Interviewer: The target is a carrier domain-containing protein from Actinomycetes, with this sequence: MSNDVELEIMRYLESEFEDSGIDRCADIFALGYVNSLFALELVTFVERRFDITIGTDDLDLDNFRSVEAMARLVGTIRAAAGR

The starting minibinder is: SSEERSVKELFRDIKREVRRVMDDKEDRKAYIKGIDKFEEVLEENGFDLDFLIEIKDAIKEATASNIDLSEEEREVVERILKKLQLVIDVLEAQ

In silico complex, binder last:
Amino acid sequence: MSNDVELEIMRYLESEFEDSGIDRCADIFALGYVNSLFALELVTFVERRFDITIGTDDLDLDNFRSVEAMARLVGTIRAAAGR
Amino acid sequence: SSEERSVKELFRDIKREVRRVMDDKEDRKAYIKGIDKFEEVLEENGFDLDFLIEIKDAIKEATASNIDLSEEEREVVERILKKLQLVIDVLEAQ
């Protein structure tokens, strides 16, 4: 179940943005508050927090635009790995 | 936040993957040099987006031209190219 994954991603972003109540579907790169390295920080966070490797086909900015997108990505990768 | 990483730490991790997987010493040096140049240009005041794209494309072309790369080496380098592209994509969106 990805509820725990969404919660963890939400907490991370709320800490980074100092903003509570981030919409799970909002495009975080459209807000204009993140620098160019934030996408790399997100990839690193997701890989380490959830113990996965994000493959070449999944390293697309659209997968990191929202809490929901990242959580779906984690779920997809875990399902493919049998975890 | 407290879990934020520096530019140097992010690129150090990328370079560590190259060092871990690349068998050929000259290939390793070439990839490290390209990644170092990307990082250097990204950190410059008034960075040049076109130059960042050129560096990423040069690494991509070197990868495509190197028929001796193993499947694992190619996969790692292609993941790295995608990470560099993520940086470029964010810069283009801003």

All structures and effects here come from computation, and none from experiment.

What happens when the binder takes p.Arg79Gln and p.Asp89Asn?

Designer: The mutant is predicted to be strongly deleterious. In the binder's fourth helix, Arg79 forms a salt bridge with target Glu47, hydrogen-bonds to the target backbone at Ile54, and lies against target Thr56 and Leu59. Binder Asp89 only grazes target Leu61. The mutant cannot be placed reliably on the target. Glutamine is shorter than arginine and uncharged, so losing Arg79 is the likelier cause, though the changes are not separated.

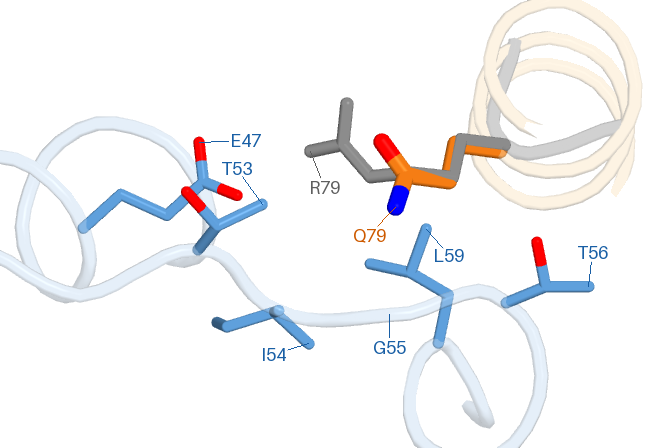
Binder change p.Arg79Gln, laid onto the earlier pose near target Glu47, Ile54, Thr56 and Leu59, with the old side chain gray, the new one orange and target residues blue. Dashes in these pictures mark polar contacts in a single prediction; some don't hold up in repeat predictions, and the text doesn't count them.

Interviewer: How about p.Glu4Gln and p.Leu10Ser, in the first helix?

Designer: That pair is predicted to be deleterious, so the starting sequence remains the working design. Binder position 4 makes no lasting contact either way. Binder Leu10 rests against target Leu40 and Glu41, whereas serine reaches only Leu40. A small polar side chain probably covers this surface less well.

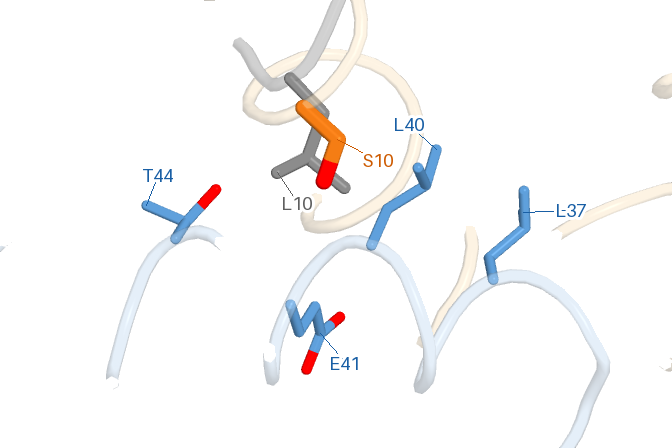
Binder change p.Leu10Ser beside target Leu37, Leu40, Glu41 and Thr44.

Interviewer: And p.Glu3Ile with p.Val87Leu?

Designer: The prediction is strongly deleterious. Binder Glu3 has no steady partner, while Val87, in the fourth helix, sits against target Leu40. Leucine keeps the hydrophobic character but reaches farther and might crowd that spot. Without a dependable model of the mutant complex, either change could be responsible.

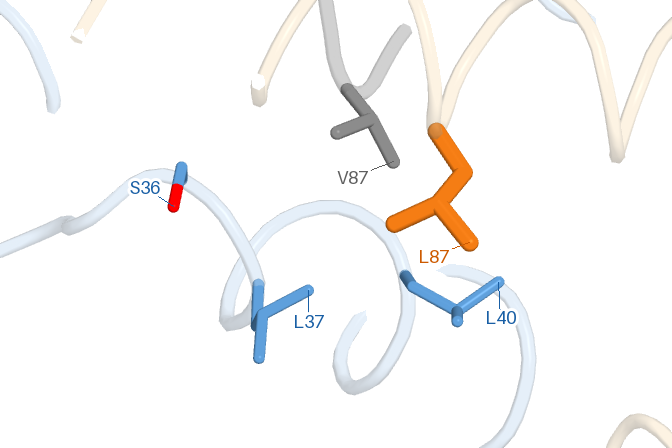
Binder change p.Val87Leu beside target Ser36, Leu37 and Leu40.

Interviewer: What comes of p.Ala30Val, p.Leu42Tyr, p.Ser70Thr and p.Ala93Met?

Designer: Together they are predicted to be beneficial, and all four enter the working design. In the binder's second helix, Tyr42 keeps leucine's contact with target Leu37 and adds a hydrogen bond to target Ser36. Near the end of the fourth helix, Met93 reaches the target's Phe29, Ala30 and Arg65, where alanine had no steady contact. Binder positions 30 and 70 stay off the interface, and binder Asp13 loses its salt bridge with target Arg48. The longer side chains at 42 and 93 plausibly explain the gain, but neither can be credited alone.

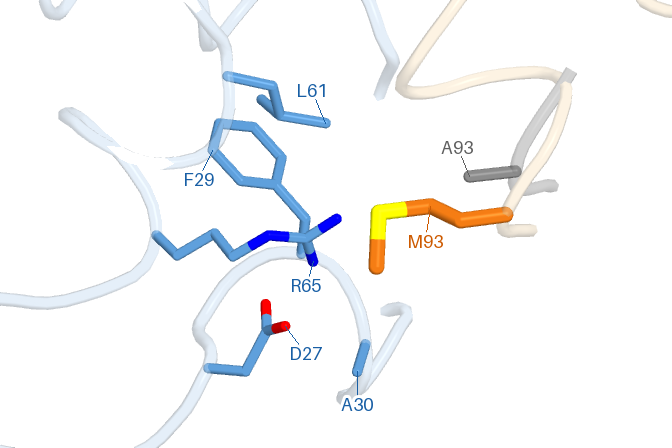
Binder change p.Ala93Met beside target Phe29, Ala30 and Arg65.

Interviewer: How do p.Lys15Ile and p.Glu78Asn fare?

Designer: They are predicted to be severely deleterious. Binder Lys15, in the first helix, has no regular contact with the target, and Glu78, in the fourth, merely brushes target Thr56. Yet the mutant has no convincing placement. The contacts do not explain this result.

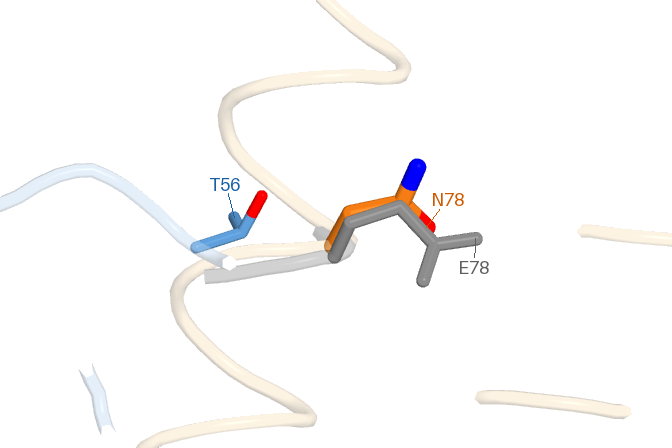
Binder change p.Glu78Asn beside target Thr56.

Interviewer: What about p.Ser6Lys with p.Leu86Ile?

Designer: This mutant is predicted to be neutral and is not carried forward. In the binder's first helix, Ser6 hydrogen-bonds to target Glu41, while lysine forms salt bridges with target Glu16 and Glu41. At binder position 86, in the fourth helix, isoleucine touches target Leu59, Asp60 and Leu61, just as leucine does. Either both changes matter little, or better charge pairing offsets a poorer fit at 86.

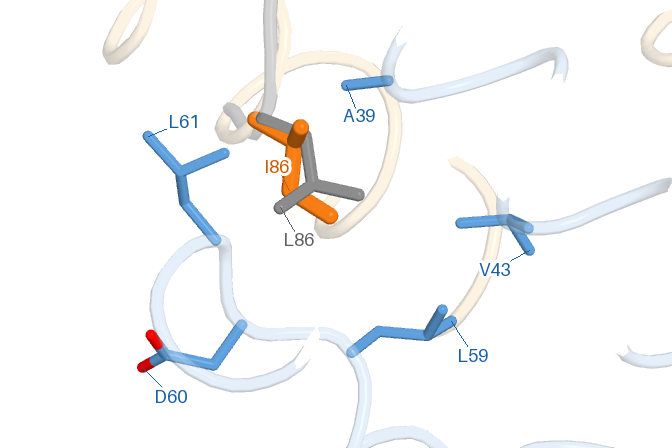
Binder change p.Leu86Ile beside target Leu59, Asp60 and Leu61.

Interviewer: And p.Asp13Gly with p.Met93Gln?

Designer: The predicted effect is neutral, leaving the working design as it is. Binder position 13 has no steady contact here as aspartate or glycine. Binder Gln93 trades methionine's packing against target Phe29, Ala30 and Arg65 for a hydrogen bond to that arginine. This edge of the interface seems to accept either kind of interaction.

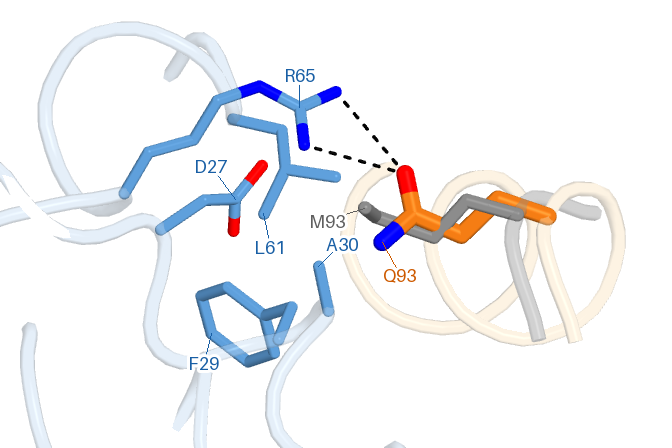
Binder change p.Met93Gln beside target Phe29, Ala30 and Arg65.

Interviewer: What if p.Ser6Lys comes with p.Asp89Thr?

Designer: That combination is predicted to be beneficial, and both changes are kept. Binder Lys6 again pairs with target Glu16 and Glu41, and Thr89 settles against target Leu61, which aspartate hardly reached. Threonine's methyl group should suit a leucine neighbour better than a carboxylate does. Elsewhere, binder Glu3 gains a hydrogen bond to target Asn35 and binder Leu86 reaches target Ala39, while binder Met93 lets go of target Ala30 and Arg65. Both changes may contribute.

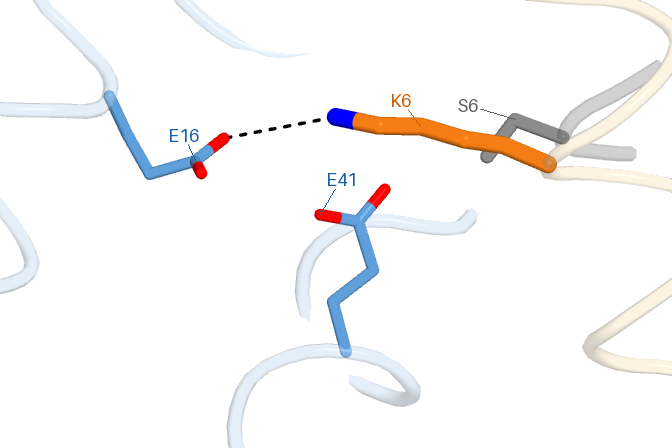
Binder change p.Ser6Lys beside target Glu16 and Glu41.

Interviewer: What do p.Glu3Asp, p.Phe11Thr, p.Lys82Arg and p.Leu86Phe do?

Designer: They are predicted to be strongly deleterious. All four binder positions touch the target: Glu3 at Asn35, Phe11 at Leu37, Lys82 at Thr56 and Leu59, and Leu86 at Ala39, Leu59, Asp60 and Leu61. A ring at 86 may be too bulky, and threonine at 11 offers less hydrophobic surface, but no trustworthy complex emerges to check either idea.

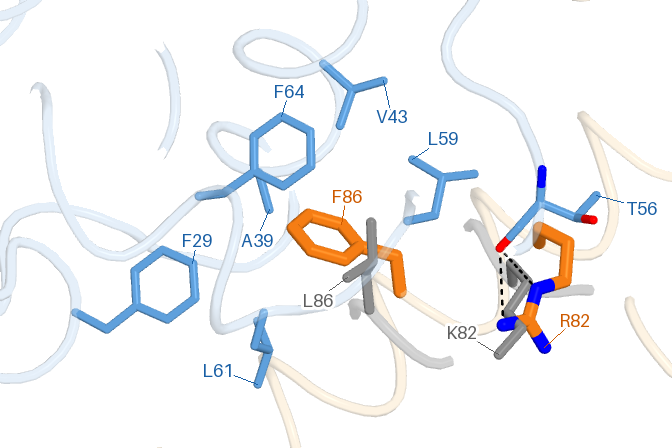
Binder changes p.Leu86Phe and p.Lys82Arg beside target Ala39, Thr56, Leu59 and Leu61.

Interviewer: How about p.Glu3Tyr with p.Leu86Ile?

Designer: A strongly deleterious effect is predicted, with the binder's position left uncertain. Tyrosine replaces the glutamate that hydrogen-bonds to target Asn35. Since isoleucine at 86 appeared in a neutral mutant, position 3 is a suspect. However, binder Leu86 now also touches target Ala39, so its shape may matter more here.

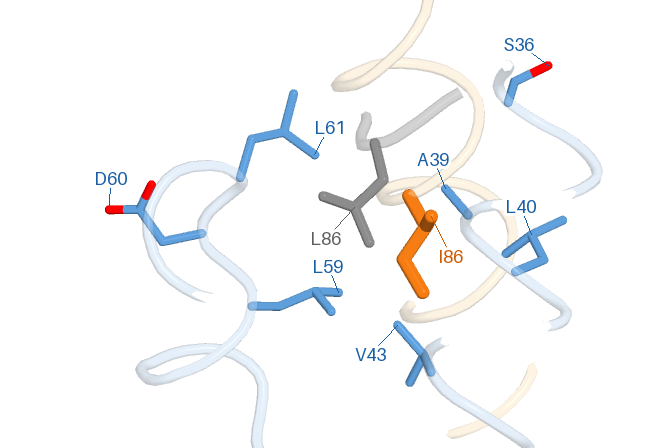
Binder change p.Leu86Ile beside target Ala39, Leu59, Asp60 and Leu61.

Interviewer: And p.Lys83Leu with p.Leu86Val?

Designer: This too is predicted to be highly deleterious. Binder Lys83 lies against target Leu40, presumably through the hydrocarbon part of its flexible side chain, which branched leucine may not mimic. Valine at 86 may be too short to span target Ala39 and Leu59 to Leu61. The mutant's own contacts cannot be modelled reliably.

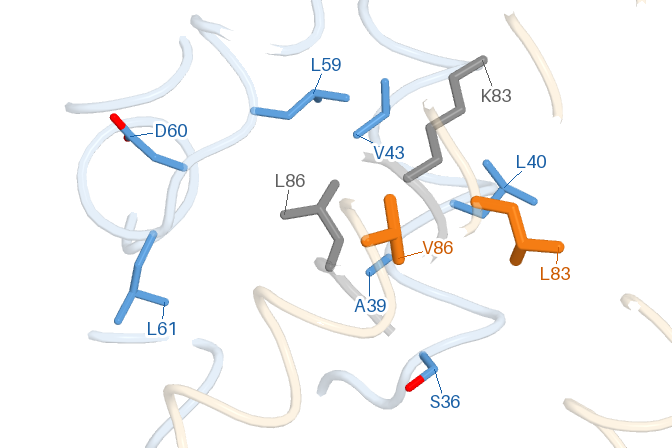
Binder changes p.Leu86Val and p.Lys83Leu beside target Ala39, Leu40, Leu59 and Leu61.

Interviewer: What follows from p.Lys6Arg, p.Leu10His, p.Leu86Tyr and p.Leu91Ser?

Designer: The set is predicted to be severely deleterious, and no clear arrangement is found. Arginine preserves the charge at binder position 6, but the other changes remove interface leucines: Leu10 against target Leu37, Leu40 and Glu41, Leu86 in its patch, and Leu91 against target Ser36. More polar side chains of different shapes probably disrupt that packing.

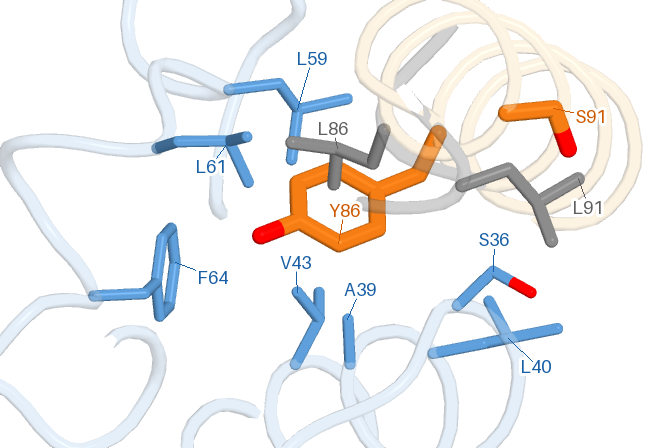
Binder changes p.Leu86Tyr and p.Leu91Ser beside target Ser36, Ala39, Leu59 and Leu61.

Interviewer: What about p.Glu3Leu, p.Leu10Arg, p.Tyr42Gln and p.Lys83Asn?

Designer: These are predicted to be strongly deleterious as well. Leucine at binder position 3 has no side-chain group to hydrogen-bond with target Asn35. The other changes put charged or amide groups where the binder covers target Leu37 and Leu40. That looks like a poor match for a hydrophobic surface, although there is no credible mutant complex to inspect.

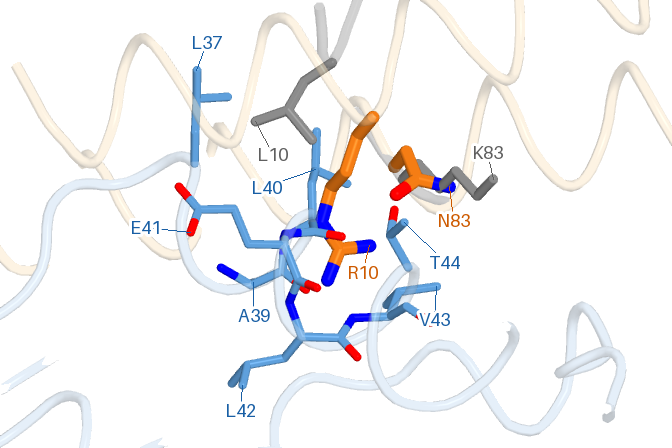
Binder changes p.Leu10Arg and p.Lys83Asn, laid onto the earlier pose near target Leu37, Leu40 and Glu41.

Interviewer: How does p.Arg79His do with p.Leu86Val?

Designer: The mutant is predicted to be highly deleterious and has no settled placement. Histidine is shorter than arginine and mostly uncharged, so it is unlikely to keep the links to target Glu47 and Ile54. Valine again shortens binder position 86. Either loss, or both, could account for the result.

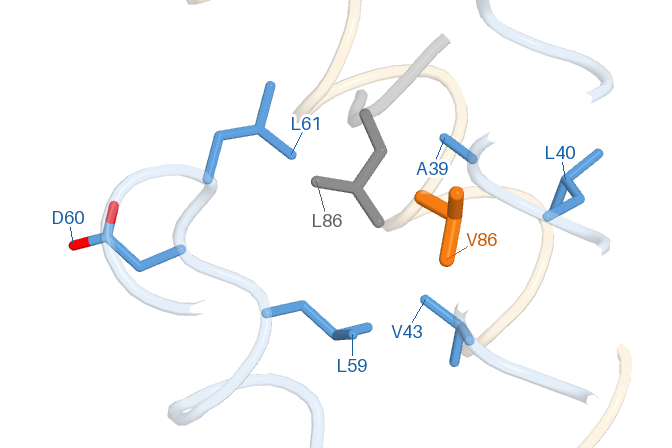
Binder change p.Leu86Val beside target Ala39, Leu59, Asp60 and Leu61.

Interviewer: And p.Val7Met with p.Leu91Gln?

Designer: These are predicted to be beneficial, and both join the working design. Binder Met7 touches target Leu37, as valine did. Binder Gln91, in the fourth helix, stays against target Ser36 and adds hydrogen bonding to it, including through backbone. Binder Tyr42 shifts from hydrogen bonding to packing with that serine, and binder Glu3 loses its bond to target Asn35. An amide plausibly suits serine better than leucine does, though methionine may help too.

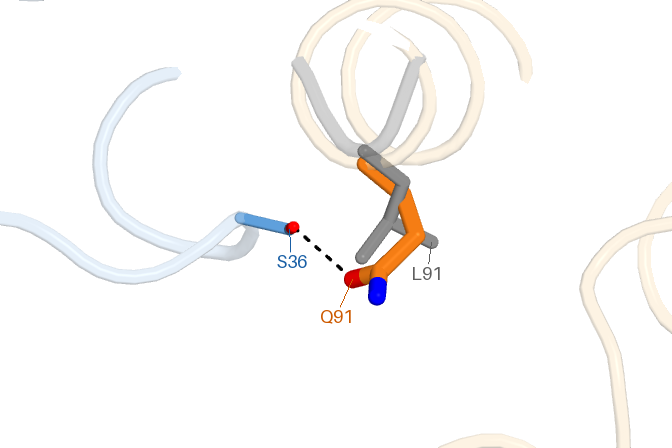
Binder change p.Leu91Gln beside target Ser36.

Interviewer: What happens with p.Ile32Ala and p.Leu86Ile?

Designer: The prediction is deleterious. Binder Ile86 keeps target Leu59 and Asp60 but loses Ala39 and Leu61. Binder Gln91 also loses its backbone hydrogen bond with target Ser36, binder Tyr42 returns from packing to hydrogen bonding there, and binder Arg79 loses a contact with target Thr53. Isoleucine branches closer to the backbone and may fill the site less well. Binder position 32 is off the interface, but alanine could loosen the binder's own fold.

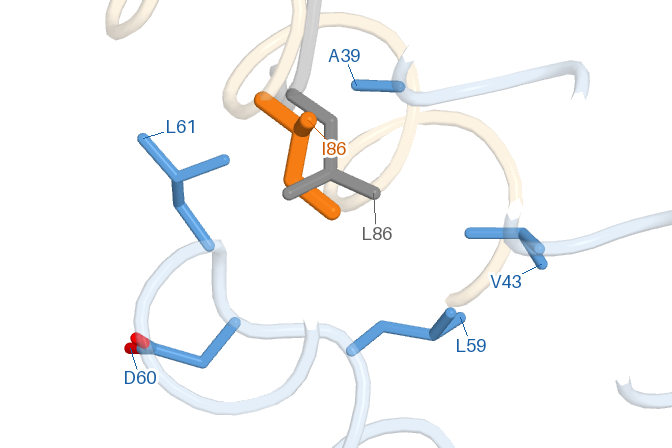
Binder change p.Leu86Ile beside target Ala39, Val43, Leu59, Asp60 and Leu61.

Interviewer: How about p.Tyr42Phe, p.Glu78Leu, p.Lys82Leu and p.Gln91Leu?

Designer: That mutant is predicted to be strongly deleterious, and its contacts remain unresolved. Leucine at binder position 91 cannot make glutamine's side-chain hydrogen bond to target Ser36, and phenylalanine at 42 removes a nearby hydroxyl. The binder also loses charged residues near target Thr56, at 78 and 82. The causes cannot be separated, but added hydrophobicity is evidently not enough.

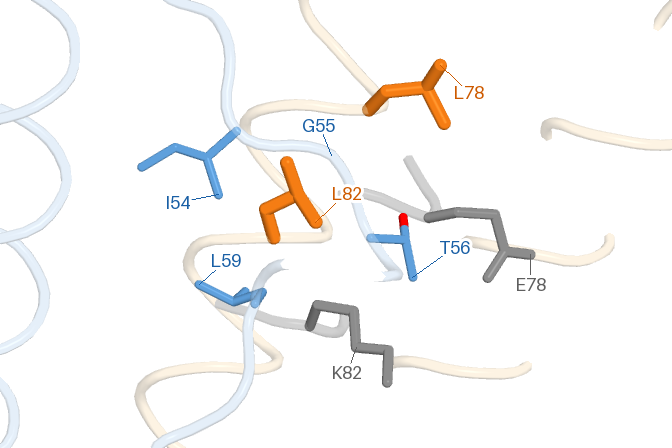
Binder changes p.Lys82Leu and p.Glu78Leu beside target Thr56 and Leu59.

Interviewer: Which design comes out best overall?

Designer: The one carrying p.Ser6Lys, p.Val7Met, p.Ala30Val, p.Leu42Tyr, p.Ser70Thr, p.Asp89Thr, p.Leu91Gln and p.Ala93Met. Together these are predicted to be strongly beneficial relative to the start, and the interface is modelled with confidence.

Its sequence is: SSEERKMKELFRDIKREVRRVMDDKEDRKVYIKGIDKFEEVYEENGFDLDFLIEIKDAIKEATASNIDLTEEEREVVERILKKLQLVITVQEMQ

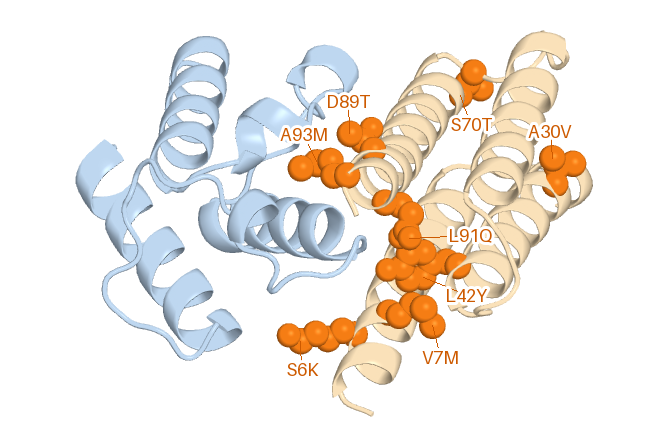
The whole final complex, with the target pale blue, the binder pale orange and side chains that differ from the start as orange spheres.

Interviewer: So what does this target want from a binder?

Designer: The predictions favor a closely fitted hydrophobic centre, supplied mainly by the binder's first and fourth helices. Binder Met7, Leu10, Phe11, Tyr42, Lys83 and Val87 cover target Leu37 and Leu40. Binder Leu86 spans target Ala39 and Leu59 to Leu61, flanked by Lys82, Thr89 and Val90.

Around that centre, they favor polar side chains with matching partners: binder Arg79 for target Glu47 and the Ile54 backbone, binder Lys6 for target Glu16 and Glu41, and binder Gln91 for target Ser36. Binder position 93 appears to accept methionine or glutamine. Binder Asp13 pairs with target Arg48 in the final model, but that contact comes and goes.

The predictions disfavor replacing binder Arg79, putting polar residues at 10, and reshaping 83, 86 or 87, even with other hydrophobic side chains. Because every mutant combines changes, each of these preferences is an inference.